# Tuning a nanobody against 3-dehydroquinate dehydratase

The starting design is a 124-residue nanobody set against bacterial 3-dehydroquinate dehydratase, an enzyme of the shikimate pathway. All structures and outcomes here come from computational predictions of the interface rather than from measurements.

Target: MAKVIVIHGPNLNMLGLREPEIYGINTLKEINERLLEEANRLGLDIETFQTNGEGEIIDLIQSARQSSDALILNPGAYSHYSLAIRDAVSAAGLPTIEVHLSNIYSRERFRRKSVIAGVCLGQITGFGIDSYILALHAVSRLLGQAPPR

Starting nanobody: EVQLVESGGRLVRTGGSLRLSCAASGFTFSRYAMGWFRQAPGKEREVVAAISGTIGITWHADFVKGRFTISRDNAKNTVYLQMNSLKPEDTAVYYCAAGLMVPFGNGEEEYDYWGQGTQVTVSS

Structure prediction before any mutation:
């Protein structure tokens, strides 16, 4: 069974508590429940993590290299400037999909660039919780996992 | 019925060691992240350590790094906290908890199930 690590970056633990007009009303717990349900349907074994720390994201990516087959990463604002996370993703060599809840290209000019996307297989942005769900489907197809009968 | 039952708390001297255990039942243990929390009288409950389900990625709070180690045995449905170099400020009720995600840092709301706690007292 393919193993996928999902990393929720900074401030995602505040979902549903602040700025619902930007990020929606879903809590991180609701996102994780939906992820687990969909992963079960796809035959994927997932484990999810949340941290606000750049270094902790790097450590998680390094652990994922040794223990998993793919990475789904929402790096939050680190997408726009963290060469350290970019280098960690590149060095891990895992298939990685960058996700964002909001459409980062419709936001402030400083949010419209990801220094991480170039080392990922792709980026899914702007679909709320479905950015994560679509990323699971992309991983499933990449790893050759068939949908449940 | 989900149950989390902590054990192993007792009185120990400063510099001593203690191992806490938490036996889990009523859910698929390997699917859940486990955490240890502690609460001293008059203080808010705080996270001590967390461990992921099958992969076993661990996180420890800075105030316990190098002294405490979380581990799990999925065959026995048990999570452990090995506590070394104990200090009086480690005196607290220790709780185990289970959830579907590992929050690095305080993420008490991400845990669905909680034990009743076990008292650890560190004397001078």
């Amino acid at each position: 069974m393919a193993k996928v690590i999902v990393i929720h970056g900074p401030n995602l633990n505040m979902l549903g508590l602040r700025e619902p007009e930007i990020y929606g009303i879903n809590t991180l717990k609701e996102i994780n429940e939906r992820l687990l349900e969909e992963a079960n349907r796809l035959g994927l074994d997932i484990e999810t993590f949340q941290t606000n720390g750049e270094g902790e994201i790097i450590d998680l990516i390094q652990s994922a290299r040794q223990s998993s087959d793919a990475l789904i990463l929402n790096p939050g604002a680190y997408s726009h400037y963290s060469l350290a996370i970019r280098d960690a993703v590149s060095a891990a060599g895992l298939p990685t999909i960058e996700v964002h809840l909001s459409n980062i290209y419709s936001r402030e000019r400083f949010r419209r660039k990801s220094v991480i996307a170039g080392v990922c297989l792709g980026q899914i942005t702007g679909f709320g919780i479905d950015s994560y769900i679509l990323a699971l489907h992309a991983v499933s197809r990449l790893l050759g996992q068939a949908p449940p009968r | 019925e989900v149950q989390l039952v902590e054990s192993g708390g007792r009185l120990v001297r400063t510099g001593g060691s203690l191992r806490l255990s938490c036996a889990a039942s009523g859910f698929t243990f390997s699917r859940y992240a486990m955490g240890w929390f502690r609460q001293a009288p008059g203080k808010e409950r705080e996270v001590v350590a967390a461990i992921s389900g099958t992969i076993g990625i661990t996180w420890h709070a800075d105030f316990v790094k190098g002294r405490f180690t979380i581990s799990r045995d999925n065959a026995k449905n048990t999570v452990y906290l090995q506590m070394n170099s104990l200090k009086p400020e480690d005196t607290a009720v220790y709780y185990c908890a289970a959830g579907l995600m590992v929050p690095f840092g305080n993420g008490e709301e991400e845990y669905d199930y909680w034990g009743q706690g076990t008292q650890v007292t560190v004397s001078s």

Numbering runs sequentially along each chain, without an antibody scheme.

The nanobody's CDR3 loop lies along a target strand, where its Val102 and Phe104 pair backbone to backbone with target Thr48 and Gln50. CDR2 sits beside it, around target Glu47 and Phe49. Farther out, binder Asp112 forms a salt bridge with target Lys29.

## Ile55→Asp and Glu109→Asp

Ile55 in CDR2 rests against target Ile5, Glu47 and Ser67, while Glu109 in CDR3 only grazes target Asn13 and Lys29. With aspartate at both positions, the variant is predicted to bind more weakly than the start.

Asp55 gains a salt bridge to target Lys3 but sits near the like-charged Glu47, and Asp109 makes no lasting contact. Repulsion and lost packing may outweigh the bridge, though the two mutations cannot be separated.

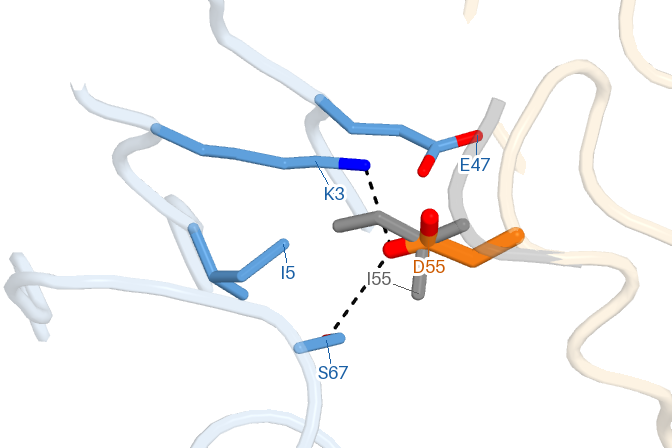
Ile55→Asp, with the old side chain in gray, the new one in orange, and target Lys3, Ile5, Glu47 and Ser67 in blue. Here and below, any dashes link polar atoms that lie close in one sampled model; the text counts only contacts that most of the models share.

## Ile57→Phe and Met101→Gln

Ile57 in CDR2 touches target Phe49, Leu60 and Ser63, and Met101 in CDR3 nestles among target Leu28, Asn32 and strand residues 48–50. The double mutant is a far poorer predicted binder.

The nanobody no longer has a reliable placement. Crowding at 57 or added polarity at 101 could be responsible.

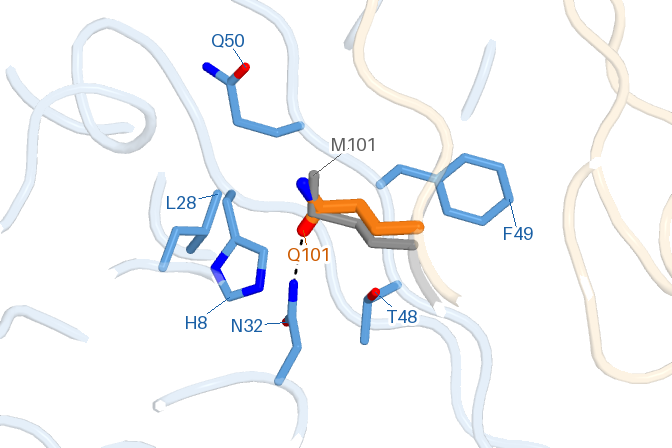
Met101→Gln beside target His8, Leu28, Asn32 and strand residues 48–50.

## Arg31→Ser

Arg31 in CDR1 hydrogen-bonds to target Asn40. Shortening it to serine is expected to reduce affinity sharply, so the starting design remains the current lead.

The modelled complex is too uncertain to show new contacts. The starting design may rely on arginine's long reach to steady it.

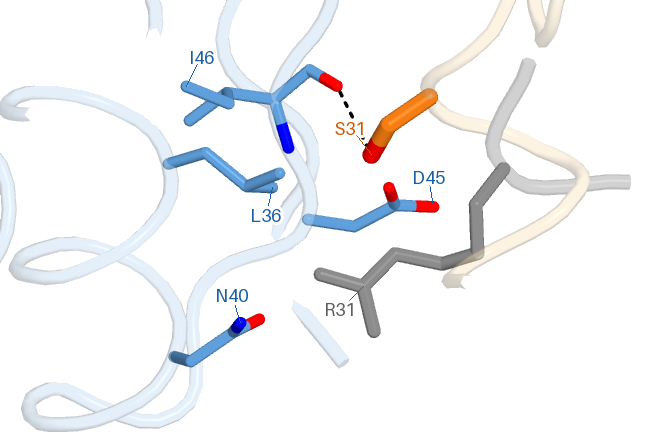
Arg31→Ser near target Leu36, Asn40, Asp45 and Ile46.

## Val102→Leu

Val102 pairs with the target strand and leans its side chain on target Phe49. The leucine variant is predicted to bind more tightly and becomes the current lead.

Leu102 keeps the same partners while the surroundings adjust. Binder Ile55 now reaches Phe49, the CDR2 hydrogen bonds to target Glu47 rearrange, and binder Glu109 gains a backbone hydrogen bond with target Lys29. A longer nonpolar side chain may seat both loops better around the aromatic ring.

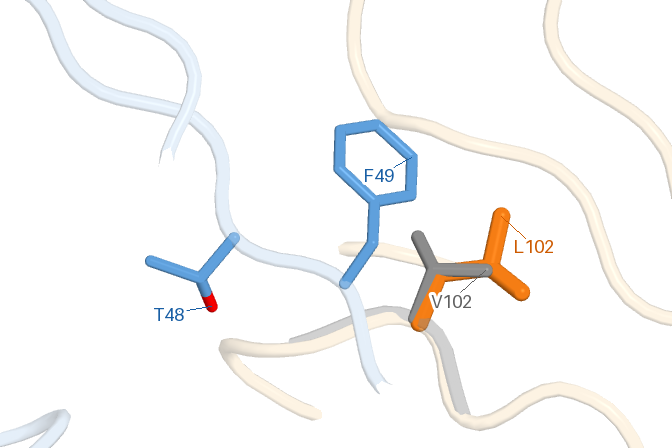
Val102→Leu with target Thr48 and Phe49.

## Ile55→His and Phe104→Arg

Ile55 now contacts target Lys3, Ile5, Glu47, Phe49 and Ser67, while Phe104 covers target Thr51, Glu56 and Leu60. Together, these mutations are expected to reduce affinity greatly.

No dependable binding arrangement emerges. Putting polar groups on two partly hydrophobic patches is a plausible cause, but the share of each is unknown.

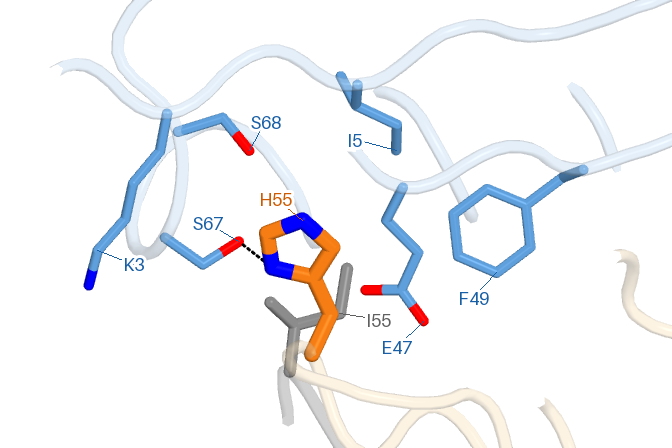
Ile55→His among target Lys3, Ile5, Glu47, Phe49, Ser67 and Ser68.

## Glu110→Phe

Glu110 in CDR3 makes only glancing contact with target Leu28 and Lys29. Phenylalanine here gives a better predicted binder, which takes over as the current lead.

The ring settles against target Asn13, Leu28 and Lys29. Elsewhere, binder Leu100 gains a backbone hydrogen bond with target Thr48, while Glu109 loses its bond. A leucine and the hydrocarbon stem of a lysine probably suit an aromatic ring better than a carboxylate, which prefers water.

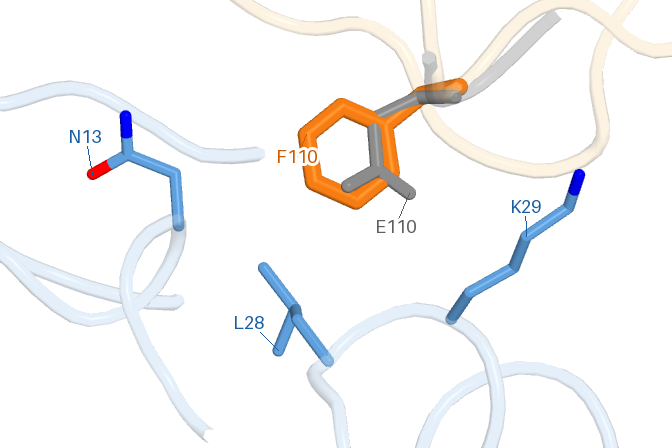
Glu110→Phe with target Asn13, Leu28 and Lys29.

## Leu102→Met and Pro103→Ile

Leu102 lies on target Phe49, and its neighbor Pro103 just brushes target Gln50. This pair is expected to enhance affinity, and both mutations are carried forward.

Their own contacts hardly change, but binder Phe104 now reaches Phe49, binder Met101 trades target Gln50 for His8, and Glu109 regains its bond to target Lys29. Flexible methionine, release of proline's backbone constraint, or both may let the loop settle more closely.

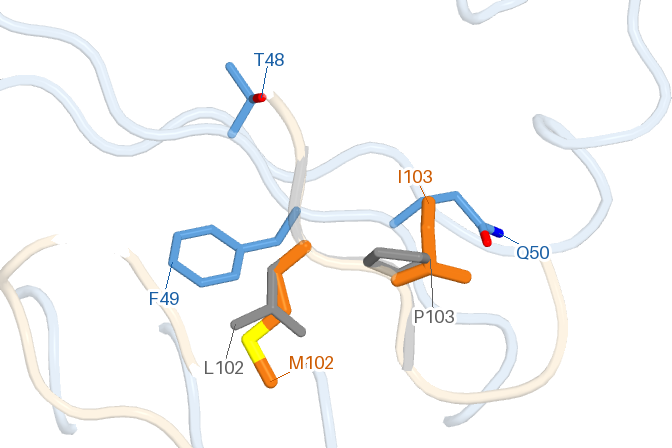
Leu102→Met and Pro103→Ile along target Thr48, Phe49 and Gln50.

## Leu100→Asn

Leu100 in CDR3 touches target Leu36 and makes a backbone hydrogen bond with target Thr48. Predicted affinity is essentially unchanged with asparagine, and the current lead stands.

Asn100 keeps those contacts and adds hydrogen bonding to target Asn32, while binder Ile55 slips off target Ile5. The new bonds may only repay the cost of taking an amide out of water.

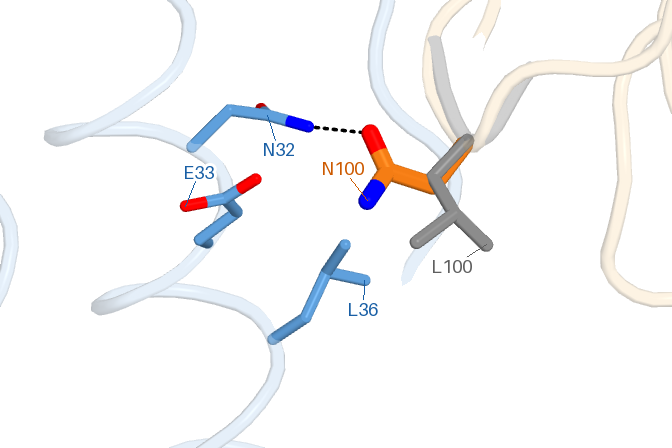
Leu100→Asn beside target Asn32, Glu33 and Leu36.

## Trp59→Lys and Phe110→Trp

Trp59 in CDR2 now scarcely reaches target Glu56, and Phe110 covers target Asn13, Leu28 and Lys29. This variant is predicted to bind more weakly.

Lys59 forms a salt bridge with Glu56 and Trp110 keeps the same partners, but binder Phe104 loses target Phe49. An exposed salt bridge may be worth little, or the larger ring may nudge CDR3. Neither mutation can be singled out.

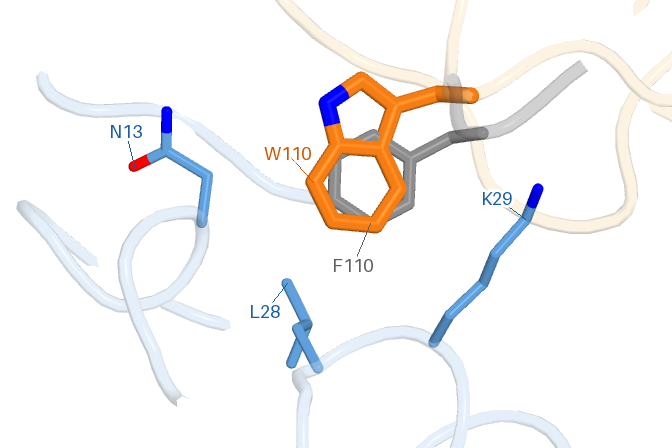
Phe110→Trp with target Asn13, Leu28 and Lys29.

## Met101→Leu

Met101 occupies a pocket lined by target His8, Leu28, Asn32, Thr48 and Phe49. The leucine version is a comparable predicted binder and is not adopted.

Leu101 retains all of these except His8, suggesting that another nonpolar side chain of similar size can do the job.

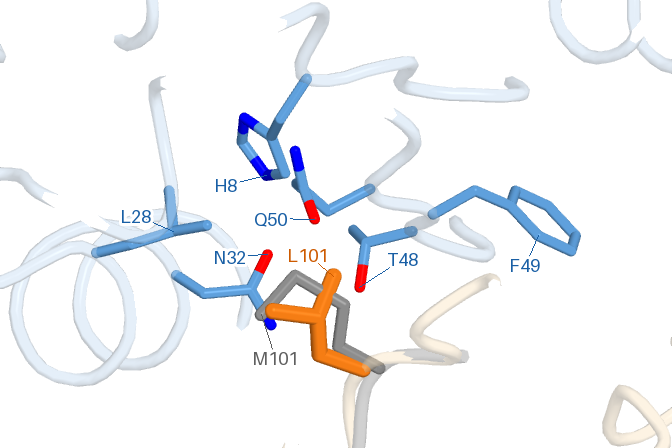
Met101→Leu among target His8, Leu28, Asn32 and strand residues 48–50.

## Gly53→Pro

Gly53 in CDR2 hydrogen-bonds through its backbone to target Glu47. Proline leaves expected affinity about level, so glycine stays.

Proline has no backbone NH to donate, and it rests against Glu47 instead. That packing, with a new backbone hydrogen bond between binder Leu100 and target Asn32, may offset the lost bond.

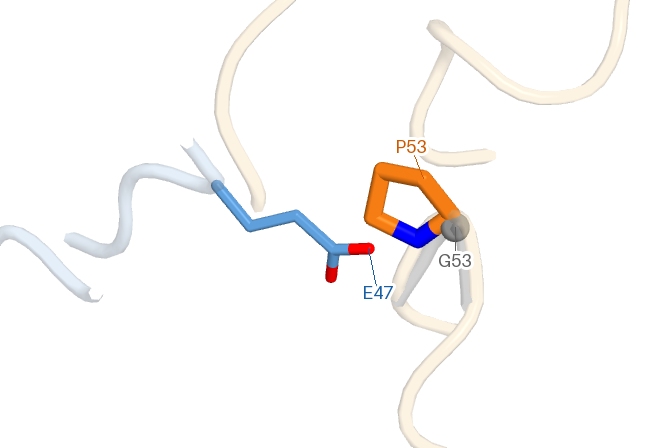
Gly53→Pro next to target Glu47.

## Gly53→Pro and Met101→Glu

Here the proline again replaces Gly53 beside target Glu47, and glutamate replaces Met101 in its pocket. The result is a poorer predicted binder than the current lead.

Glu101 hydrogen-bonds to target Asn32 and Thr48 but gives up His8, Leu28 and Phe49, and binder Leu100 loses its bond to Thr48. Since proline alone is neutral, glutamate is the likely cause, probably because polar bonds cannot replace the nonpolar packing.

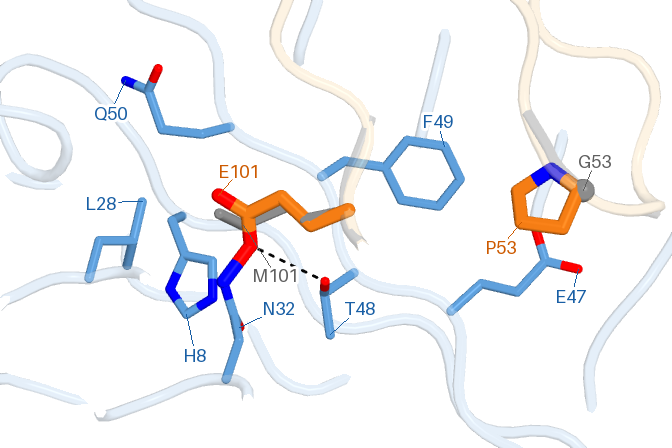
Met101→Glu and Gly53→Pro with target His8, Leu28, Asn32 and strand residues 47–50.

## Arg31→Thr

In the current lead, Arg31 has no persistent contact with the target. The threonine variant is predicted to bind about as well and is not kept.

Thr31 finds no steady partner either. The contrast with serine may mean that the remodelled CDR3 makes Arg31 dispensable, although both the substitution and the background differ.

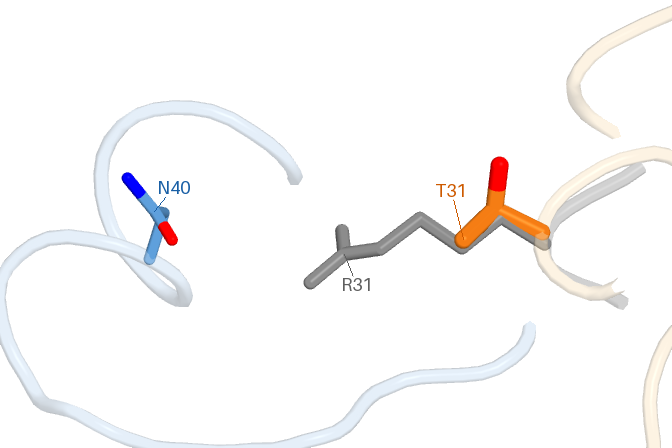
Arg31→Thr near target Asn40.

## Met101→Gln

This time glutamine alone replaces Met101, which spans the pocket from target Leu28 to Phe49. The variant is predicted to bind much more weakly.

Gln101 holds on only to target Asn32, and binder Leu100 again loses its bond to target Thr48. Glutamine is close to methionine in size, so polarity is the likely problem. It could also account for the earlier result with Ile57→Phe, leaving that mutation's own effect unknown.

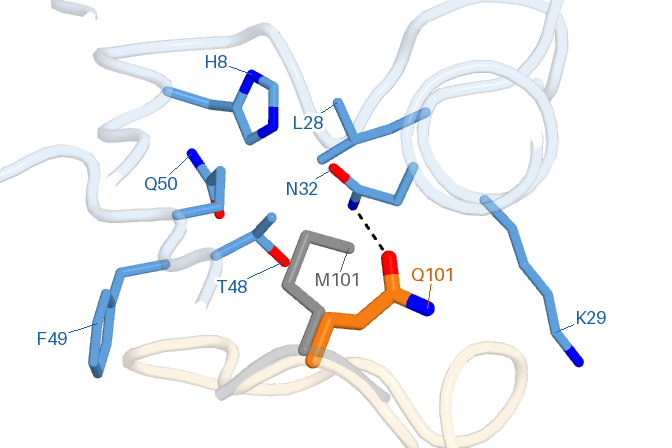
Met101→Gln among target His8, Leu28, Lys29, Asn32 and strand residues 48–50.

## Ser52→Tyr and Met101→Trp

Ser52 in CDR2 touches target Phe49, which also lines the pocket around binder Met101. Large aromatics at both positions are expected to reduce affinity severely.

Tyr52 still meets Phe49, but Trp101 leaves the strand for target Lys29, Asn32 and Glu33. Binder Gly53 and Leu100 lose their backbone hydrogen bonds. Tryptophan seems too bulky for the pocket, though tyrosine may contribute.

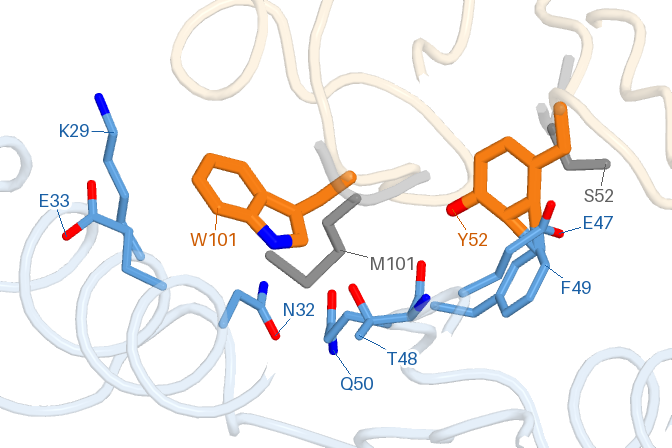
Met101→Trp and Ser52→Tyr with target Lys29, Asn32, Glu33 and strand residues 47–50.

## Phe104→Leu

Phe104 lies across target Phe49, Thr51, Glu56 and Leu60, with its backbone paired to target Gln50. Leucine makes no appreciable difference to predicted binding, and phenylalanine is retained.

Leu104 preserves all of those contacts, so this patch appears to need hydrophobic cover more than an aromatic ring.

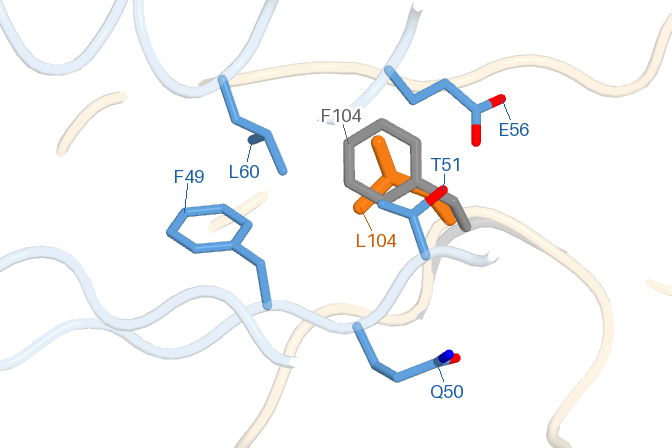
Phe104→Leu with target Phe49, Gln50, Thr51, Glu56 and Leu60.

## Gly53→Lys

Gly53 offers target Glu47 only its backbone. With lysine, predicted affinity is much the same, and the current lead is unchanged.

Lys53 keeps that bond, lies against Glu47, forms a salt bridge with target Asp45 and hydrogen-bonds to the backbone of target Ile46. The cost of desolvating and immobilizing a flexible, charged side chain may cancel these gains.

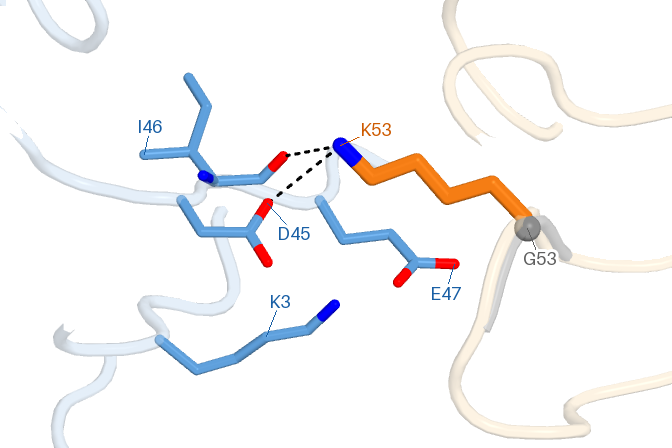
Gly53→Lys near target Lys3, Asp45, Ile46 and Glu47.

## The final design

The best design carries Val102→Met (by way of leucine), Pro103→Ile and Glu110→Phe. It is predicted to bind far more tightly than the start, and its interface is modelled with confidence.

Final nanobody: EVQLVESGGRLVRTGGSLRLSCAASGFTFSRYAMGWFRQAPGKEREVVAAISGTIGITWHADFVKGRFTISRDNAKNTVYLQMNSLKPEDTAVYYCAAGLMMIFGNGEEFYDYWGQGTQVTVSS

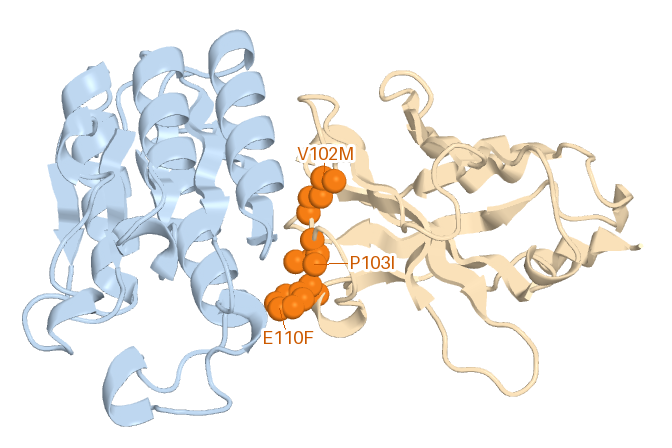
The final complex, with the target in pale blue, the nanobody in pale orange and the side chains that differ from the start as orange spheres.

## What this target wants from a binder

The predictions favor a CDR3 whose backbone pairs with target Thr48 and Gln50, surrounded by nonpolar side chains that fit. On the binder, that means methionine or leucine at 101, phenylalanine or leucine at 104, and phenylalanine at 110 to cover target Leu28 and Lys29. At 102, leucine is favored over valine, and methionine together with Ile103 is favored further.

In CDR2, the favored designs keep hydrogen bonds to target Glu47 and hold Ile55 and Ile57 around target Phe49, though neither isoleucine is tested alone.

The predictions argue against polar or charged residues at binder position 101 and, less certainly, against great bulk there or polar replacements at 55 and 104. Extra hydrogen bonds and salt bridges at 53 or 100 bring no clear computed benefit. The predicted gains come from extending hydrophobic contact while keeping the strand pairing intact.